Engineer: The surface this binder covers is a stretch of helix rich in glycine, alanine and other nonpolar residues, along with a neighboring loop and strand. It belongs to an antibiotic biosynthesis monooxygenase from Sphingomonadales.

The target sequence is: MAKIVISAQIDLDPAKRDEALRTAQPWIDGALSQPGCIHYDWSADLNNPSRVNVFEEWESEESLAAHFAGPQYAGMLGHIGQSGLIGAVSRKYRVDAEGPVYGDDGKPTEKFG

The starting minibinder, 75 residues long, is: SEEDERFFERMEAVVRSLVNYYREQGGDMDEETIADIIKGAAKAFLIFFGGDGPDDFDELLEAFRDRFEELKEER

Backbone model:
Amino acid sequence: MAKIVISAQIDLDPAKRDEALRTAQPWIDGALSQPGCIHYDWSADLNNPSRVNVFEEWESEESLAAHFAGPQYAGMLGHIGQSGLIGAVSRKYRVDAEGPVYGDDGKPTEKFG
Amino acid sequence: SEEDERFFERMEAVVRSLVNYYREQGGDMDEETIADIIKGAAKAFLIFFGGDGPDDFDELLEAFRDRFEELKEER
């Protein structure tokens, strides 16, 4: 089964963004403990005080579907909705190949395998 | 309408997940806390999925609250 990667940008009221992220830890920890969650990273954007950058990696479409139907997604949705939510944009990618950026020779490469 | 049906289906999915969240807290979550989370979810839902704009946020919130109580009792 193919992994799913998610890249999202969430904009919150800049006066509330940092506290919202600090208090989001229970939902982040909850998502990380869900089966199939590989990465679940919510980060403050130092160049845009409204912006939260989100990166997720899931083992499969099935694991991501369980997350969306589950309590951690709903709890976080409620949390950001009460934290001055302005909007969000997100995209998902189905992974057909993955590999390190640097080969065994220490040089960066755009090639897989 | 078909748009209305899809909107309410999405709303119900979110509310079911909120009930699951509440139940996982095992009675440790006070009523004010869950009420705030429900309100936040309704706000986020409107921003993400409310394509026709907010006809009345208070009406949407009441629908969220009513459906939450109904689903909580279903088990």

Analyst: Every structure and binding outcome discussed here is a computer prediction, with nothing measured. Each round is compared with the parent sequence, meaning the best design up to that point.

Engineer: What does A44Q do? The binder's A44, in its second helix, rests against target L77.

Analyst: It is expected to hurt badly, and the variant has no reliable placement on the target. Alanine probably fits a tight space that cannot take a longer, polar side chain.

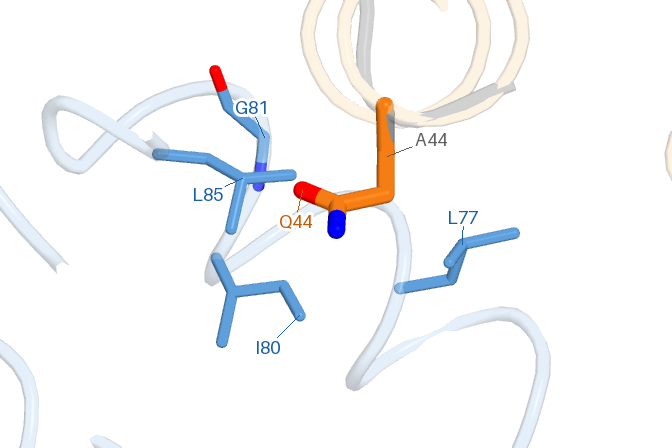
A44Q is laid onto the parent's pose, with the old side chain gray, the new one orange, and target L77, I80, G81 and L85 blue. In every panel, a dashed line is a polar contact in that particular model; the text counts only contacts that most of the models share.

Engineer: One turn along, binder F48 lies against target L77, L85 and A88. How about F48E?

Analyst: This swap should also hurt severely. No dependable binding arrangement emerges, likely because glutamate would have to shed water beside nonpolar residues that offer its charge nothing in return.

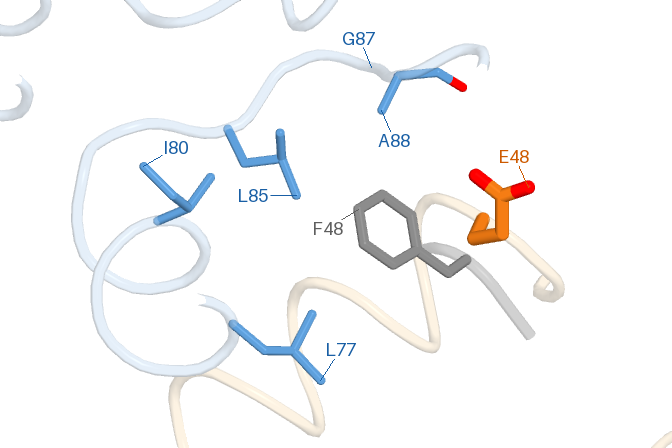
F48E is shown with target L77, I80, L85, G87 and A88.

Engineer: Binder G40, in the same helix, only grazes target L77, G78, G81 and Q82. What happens with G40A?

Analyst: That one methyl group is expected to hurt greatly, leaving the complex uncertain. The helices may approach so closely here that glycine's lack of a side chain is what matters.

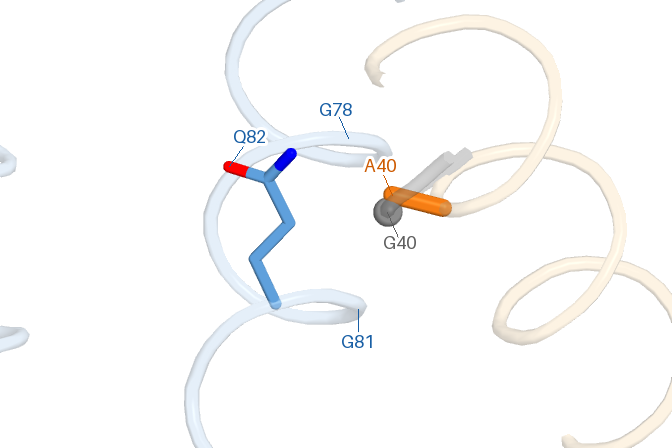
G40A appears beside target G78, G81 and Q82.

Engineer: In the binder's first helix, V14 contacts target L77. What about V14P?

Analyst: Expect it to hurt a great deal. The binder finds no clear seat. Proline lacks the backbone hydrogen that a helix uses for hydrogen bonding, so it may distort the helix as well as replace valine's contact.

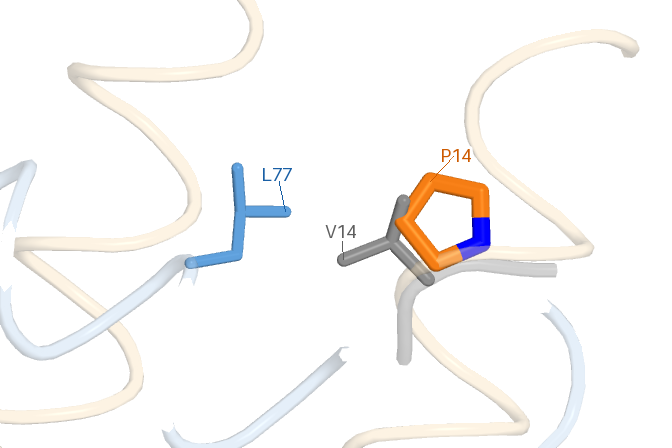
V14P is drawn with target L77.

Engineer: And G40H, at the binder glycine that skims the target around G78 and G81?

Analyst: Histidine is expected to hurt heavily too. Its contacts cannot be trusted, but a gap too narrow for alanine would hardly admit a ring.

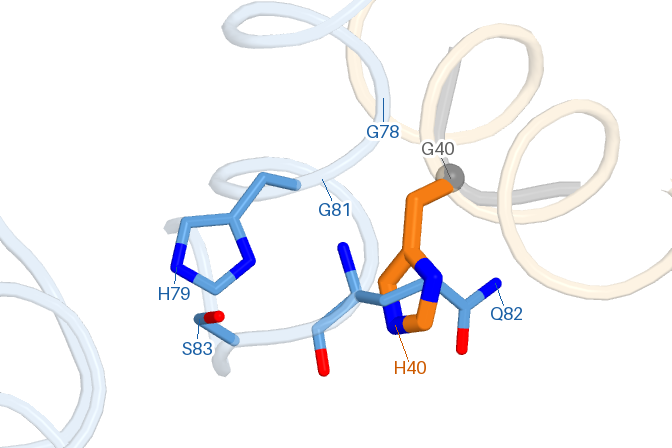
G40H is overlaid on the parent's pose near target G78, H79, G81 and Q82.

Engineer: Y21, in the binder's first helix, hydrogen-bonds to target W27 and nestles against W27, P71 and G75. How does Y21Q fare?

Analyst: It is expected to hurt, though less drastically than the earlier swaps. The binding arrangement becomes doubtful. Glutamine can form hydrogen bonds, but presumably cannot reproduce tyrosine's reach and flat packing surface.

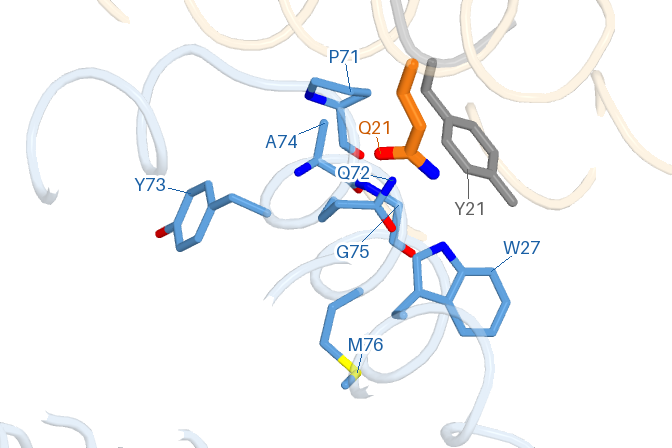
Y21Q is laid onto the parent's pose near target W27, P71, A74 and G75.

Engineer: Binder A41, in the second helix, brushes target L77 and G78. What comes of A41P?

Analyst: This one should hurt sharply, and no convincing complex is predicted. A proline here could bend the helix right beside the close approach at binder G40.

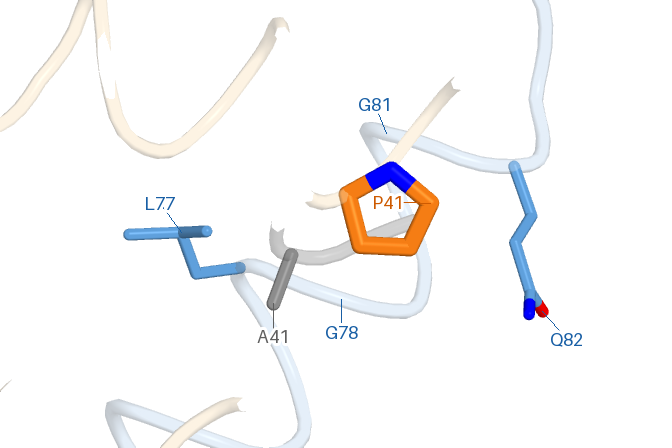
A41P is shown with target L77, G78, G81 and Q82.

Engineer: What about F48M, replacing the binder ring that covers target L77, L85 and A88?

Analyst: It is expected to make little difference, and the parent sequence stays. Methionine makes only glancing contact with target L77, so the contacts alone don't explain the tolerance. Set beside glutamate, it suggests that nonpolar character matters more here than an aromatic ring.

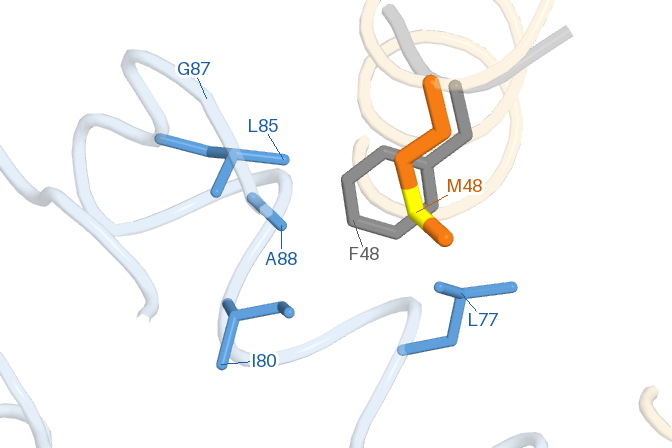
F48M appears with target L77, I80, L85, G87 and A88.

Engineer: Y21R replaces the binder tyrosine that bonds to target W27 and lies against P71 and G75. What is the prediction?

Analyst: Arginine is expected to hurt badly, with no settled position for the binder. Like glutamine, it is flexible and lacks the aromatic ring, and its charge may be an added cost on this largely nonpolar patch.

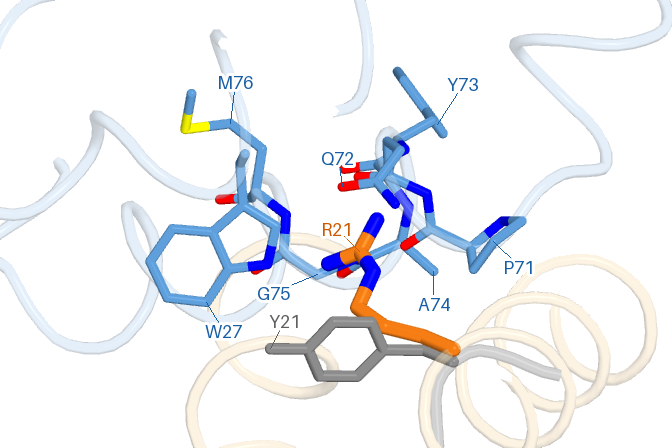
Y21R is overlaid on the parent's pose near target W27, P71, A74 and G75.

Engineer: A turn further along, binder E24 leans on target P71. What does E24R do?

Analyst: Reversing that charge should hurt greatly. The docking becomes unreliable, which a contact with proline doesn't readily explain. Either arginine's charge or its size could be responsible.

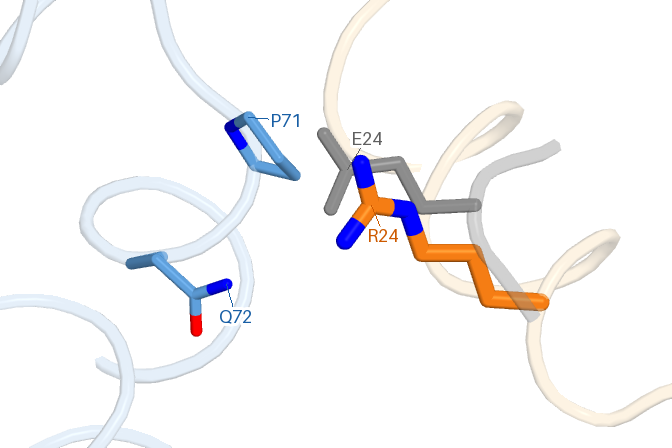
E24R is drawn beside target P71 and Q72.

Engineer: Binder L18, also in the first helix, sits against target A74. How about L18W?

Analyst: The swap is expected to hurt severely and yields no trustworthy complex. Tryptophan is hydrophobic too, but its broad, rigid rings probably cannot fit the space that leucine fills.

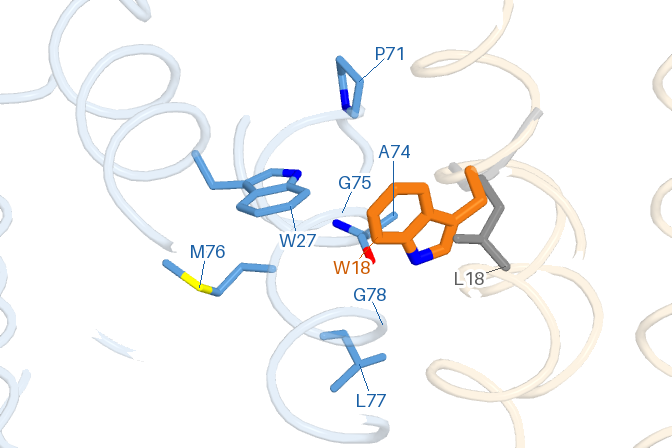
L18W is laid onto the parent's pose near target W27, A74, G75, L77 and G78.

Engineer: R75, at the binder's tail, has no lasting contact with the target. What about R75Q?

Analyst: It is expected neither to help nor to hurt, and is not kept. Glutamine makes no steady contact either, as suits a position away from the interface.

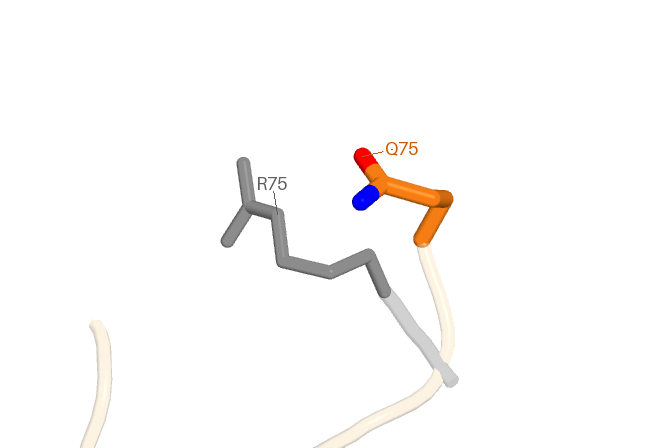
R75Q is shown with no target residue near enough to draw.

Engineer: This round is Y21G+I37K+A41S. Binder Y21 engages target W27, P71 and G75. In the second helix, I37 lightly touches target W27, G75 and G78, while A41 brushes target L77 and G78. How does the set fare?

Analyst: Together they are expected to hurt a great deal, and the binder's placement is unresolved. Losing tyrosine is a plausible cause, given its other replacements, but the new lysine and serine could contribute. Their effects can't be separated.

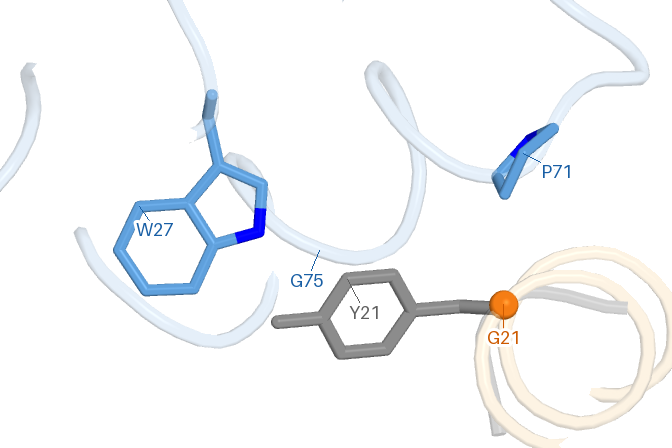
Y21G is overlaid on the parent's pose with target W27, P71 and G75.

Engineer: What of G40Q, where the binder passes lightly over target L77, G78, G81 and Q82?

Analyst: Expect it to hurt heavily, again without a credible binding arrangement. Small, aromatic and flexible side chains all fare poorly here, which points to a lack of room. The parent sequence is still the starting design.

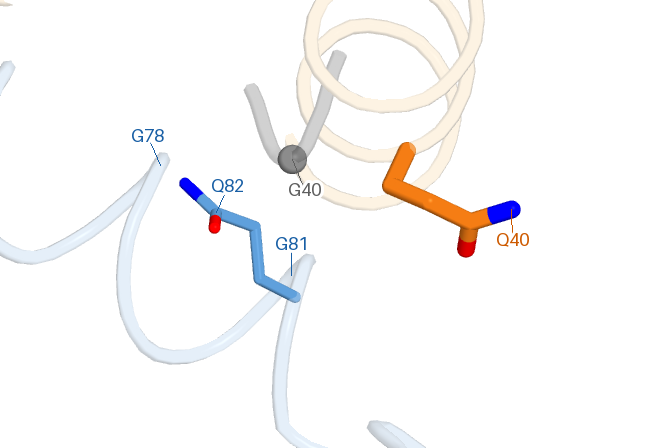
G40Q appears beside target G78, G81 and Q82.

Engineer: S17, in the binder's first helix, hydrogen-bonds to the backbone of target A69. What happens with S17G?

Analyst: It is expected to help, and it joins the parent sequence. Glycine gives up that bond and just skims target A69, G70, P71 and A74, while binder E24 gains a hydrogen bond to target Q72. Removing the side chain may let the helix settle into a better position, outweighing the lost bond.

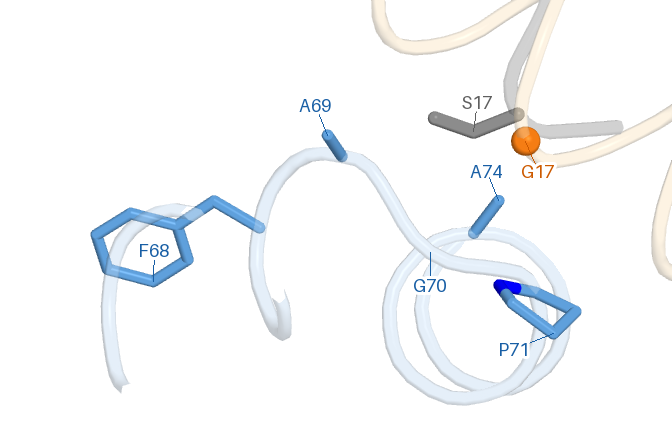
S17G is shown with target F68, A69, G70, P71 and A74.

Engineer: On that new parent sequence, binder N20 in the first helix rests on target P71. And N20E?

Analyst: This should help as well, and it is carried forward. Glutamate rests on the same proline, so the contacts don't account for the gain. One possibility is that it favors a helix more than asparagine does.

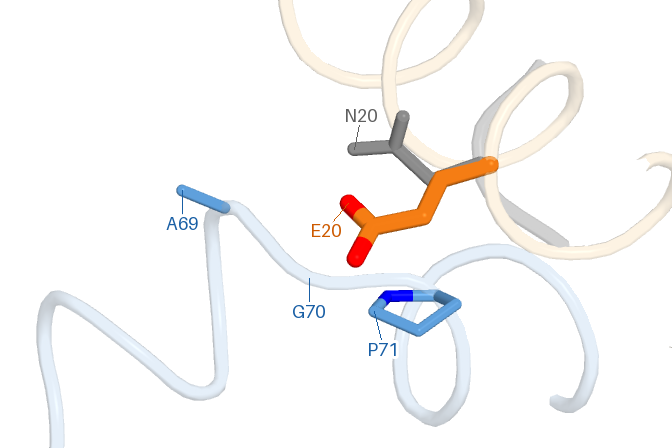
N20E is drawn with target A69, G70 and P71.

Engineer: How about A13T+I37L+I47V? Binder A13, in the first helix, has no consistent target contact. In the second, I37 now grazes target W27, G78 and Q82, and I47 lies against target L85.

Analyst: The combination is expected to help, so all three enter the parent sequence. T13 reaches target A69, L37 sits against target G78, and V47 contacts target L85 and G87. A closer fit at several spots is the likely reason, though no single swap can take the credit.

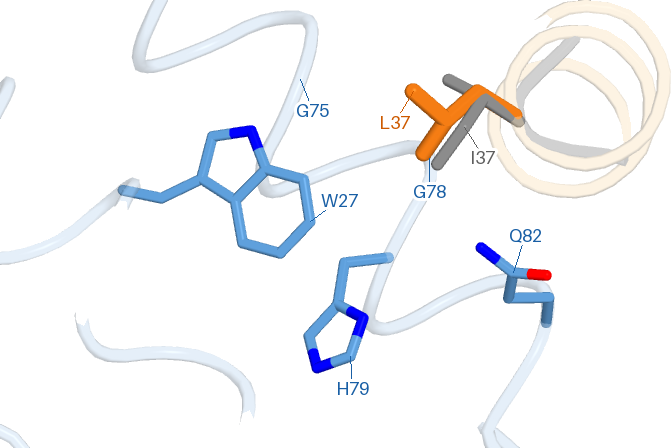
I37L appears with target W27, G75, G78, H79 and Q82.

Engineer: Binder A41 still makes only light contact with target L77 and G78. What does A41E do?

Analyst: It is expected to hurt, so alanine stays. Glutamate does press against target L77, and binder L37 gains contact with target H79. The cost of putting a larger, charged group against a nonpolar surface probably outweighs that extra packing.

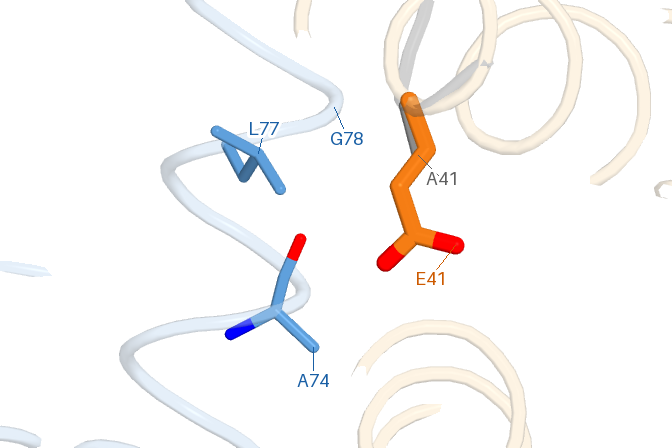
A41E is shown beside target A74, L77 and G78.

Engineer: Which design comes out best overall?

Analyst: The one carrying A13T+S17G+N20E+I37L+I47V. It is predicted to be a far better binder than the start, and its interface is modelled with confidence.

Its sequence is: SEEDERFFERMETVVRGLVEYYREQGGDMDEETIADLIKGAAKAFLVFFGGDGPDDFDELLEAFRDRFEELKEER

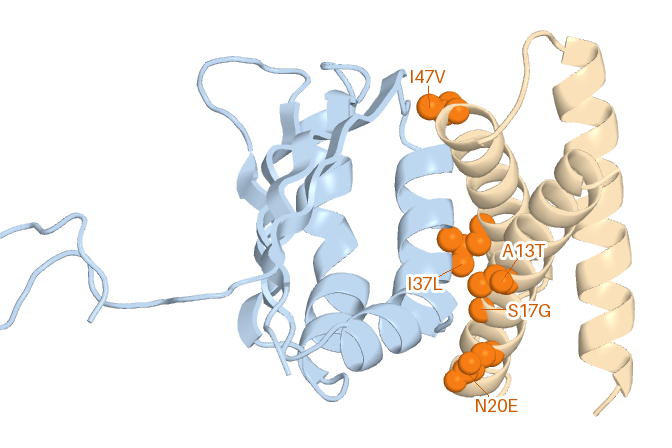
The whole final complex shows the target in pale blue and the binder in pale orange, with side chains that differ from the start as orange spheres.

Engineer: So what does this target want from a binder?

Analyst: The predictions favor two helices fitted closely to its surface. Binder V14, A44 and F48 gather nonpolar side chains around target L77, with F48 also reaching target I80, L85 and A88, although methionine is tolerated there. Binder L18 covers target A74, and tyrosine at 21 supplies both a ring and a hydrogen bond for target W27.

Near target P71, they favor glycine at binder position 17 and glutamate at 20 and 24, the latter bonding to target Q72. Binder T13, L37 and V47 are favored as a group. The second helix does best with glycine at 40 and alanine at 41 and 44. The predictions argue against adding a side chain at 40, bulk at 18 or 44, negative charge at 41 or 48, arginine at 21 or 24, and proline within the contacting helices.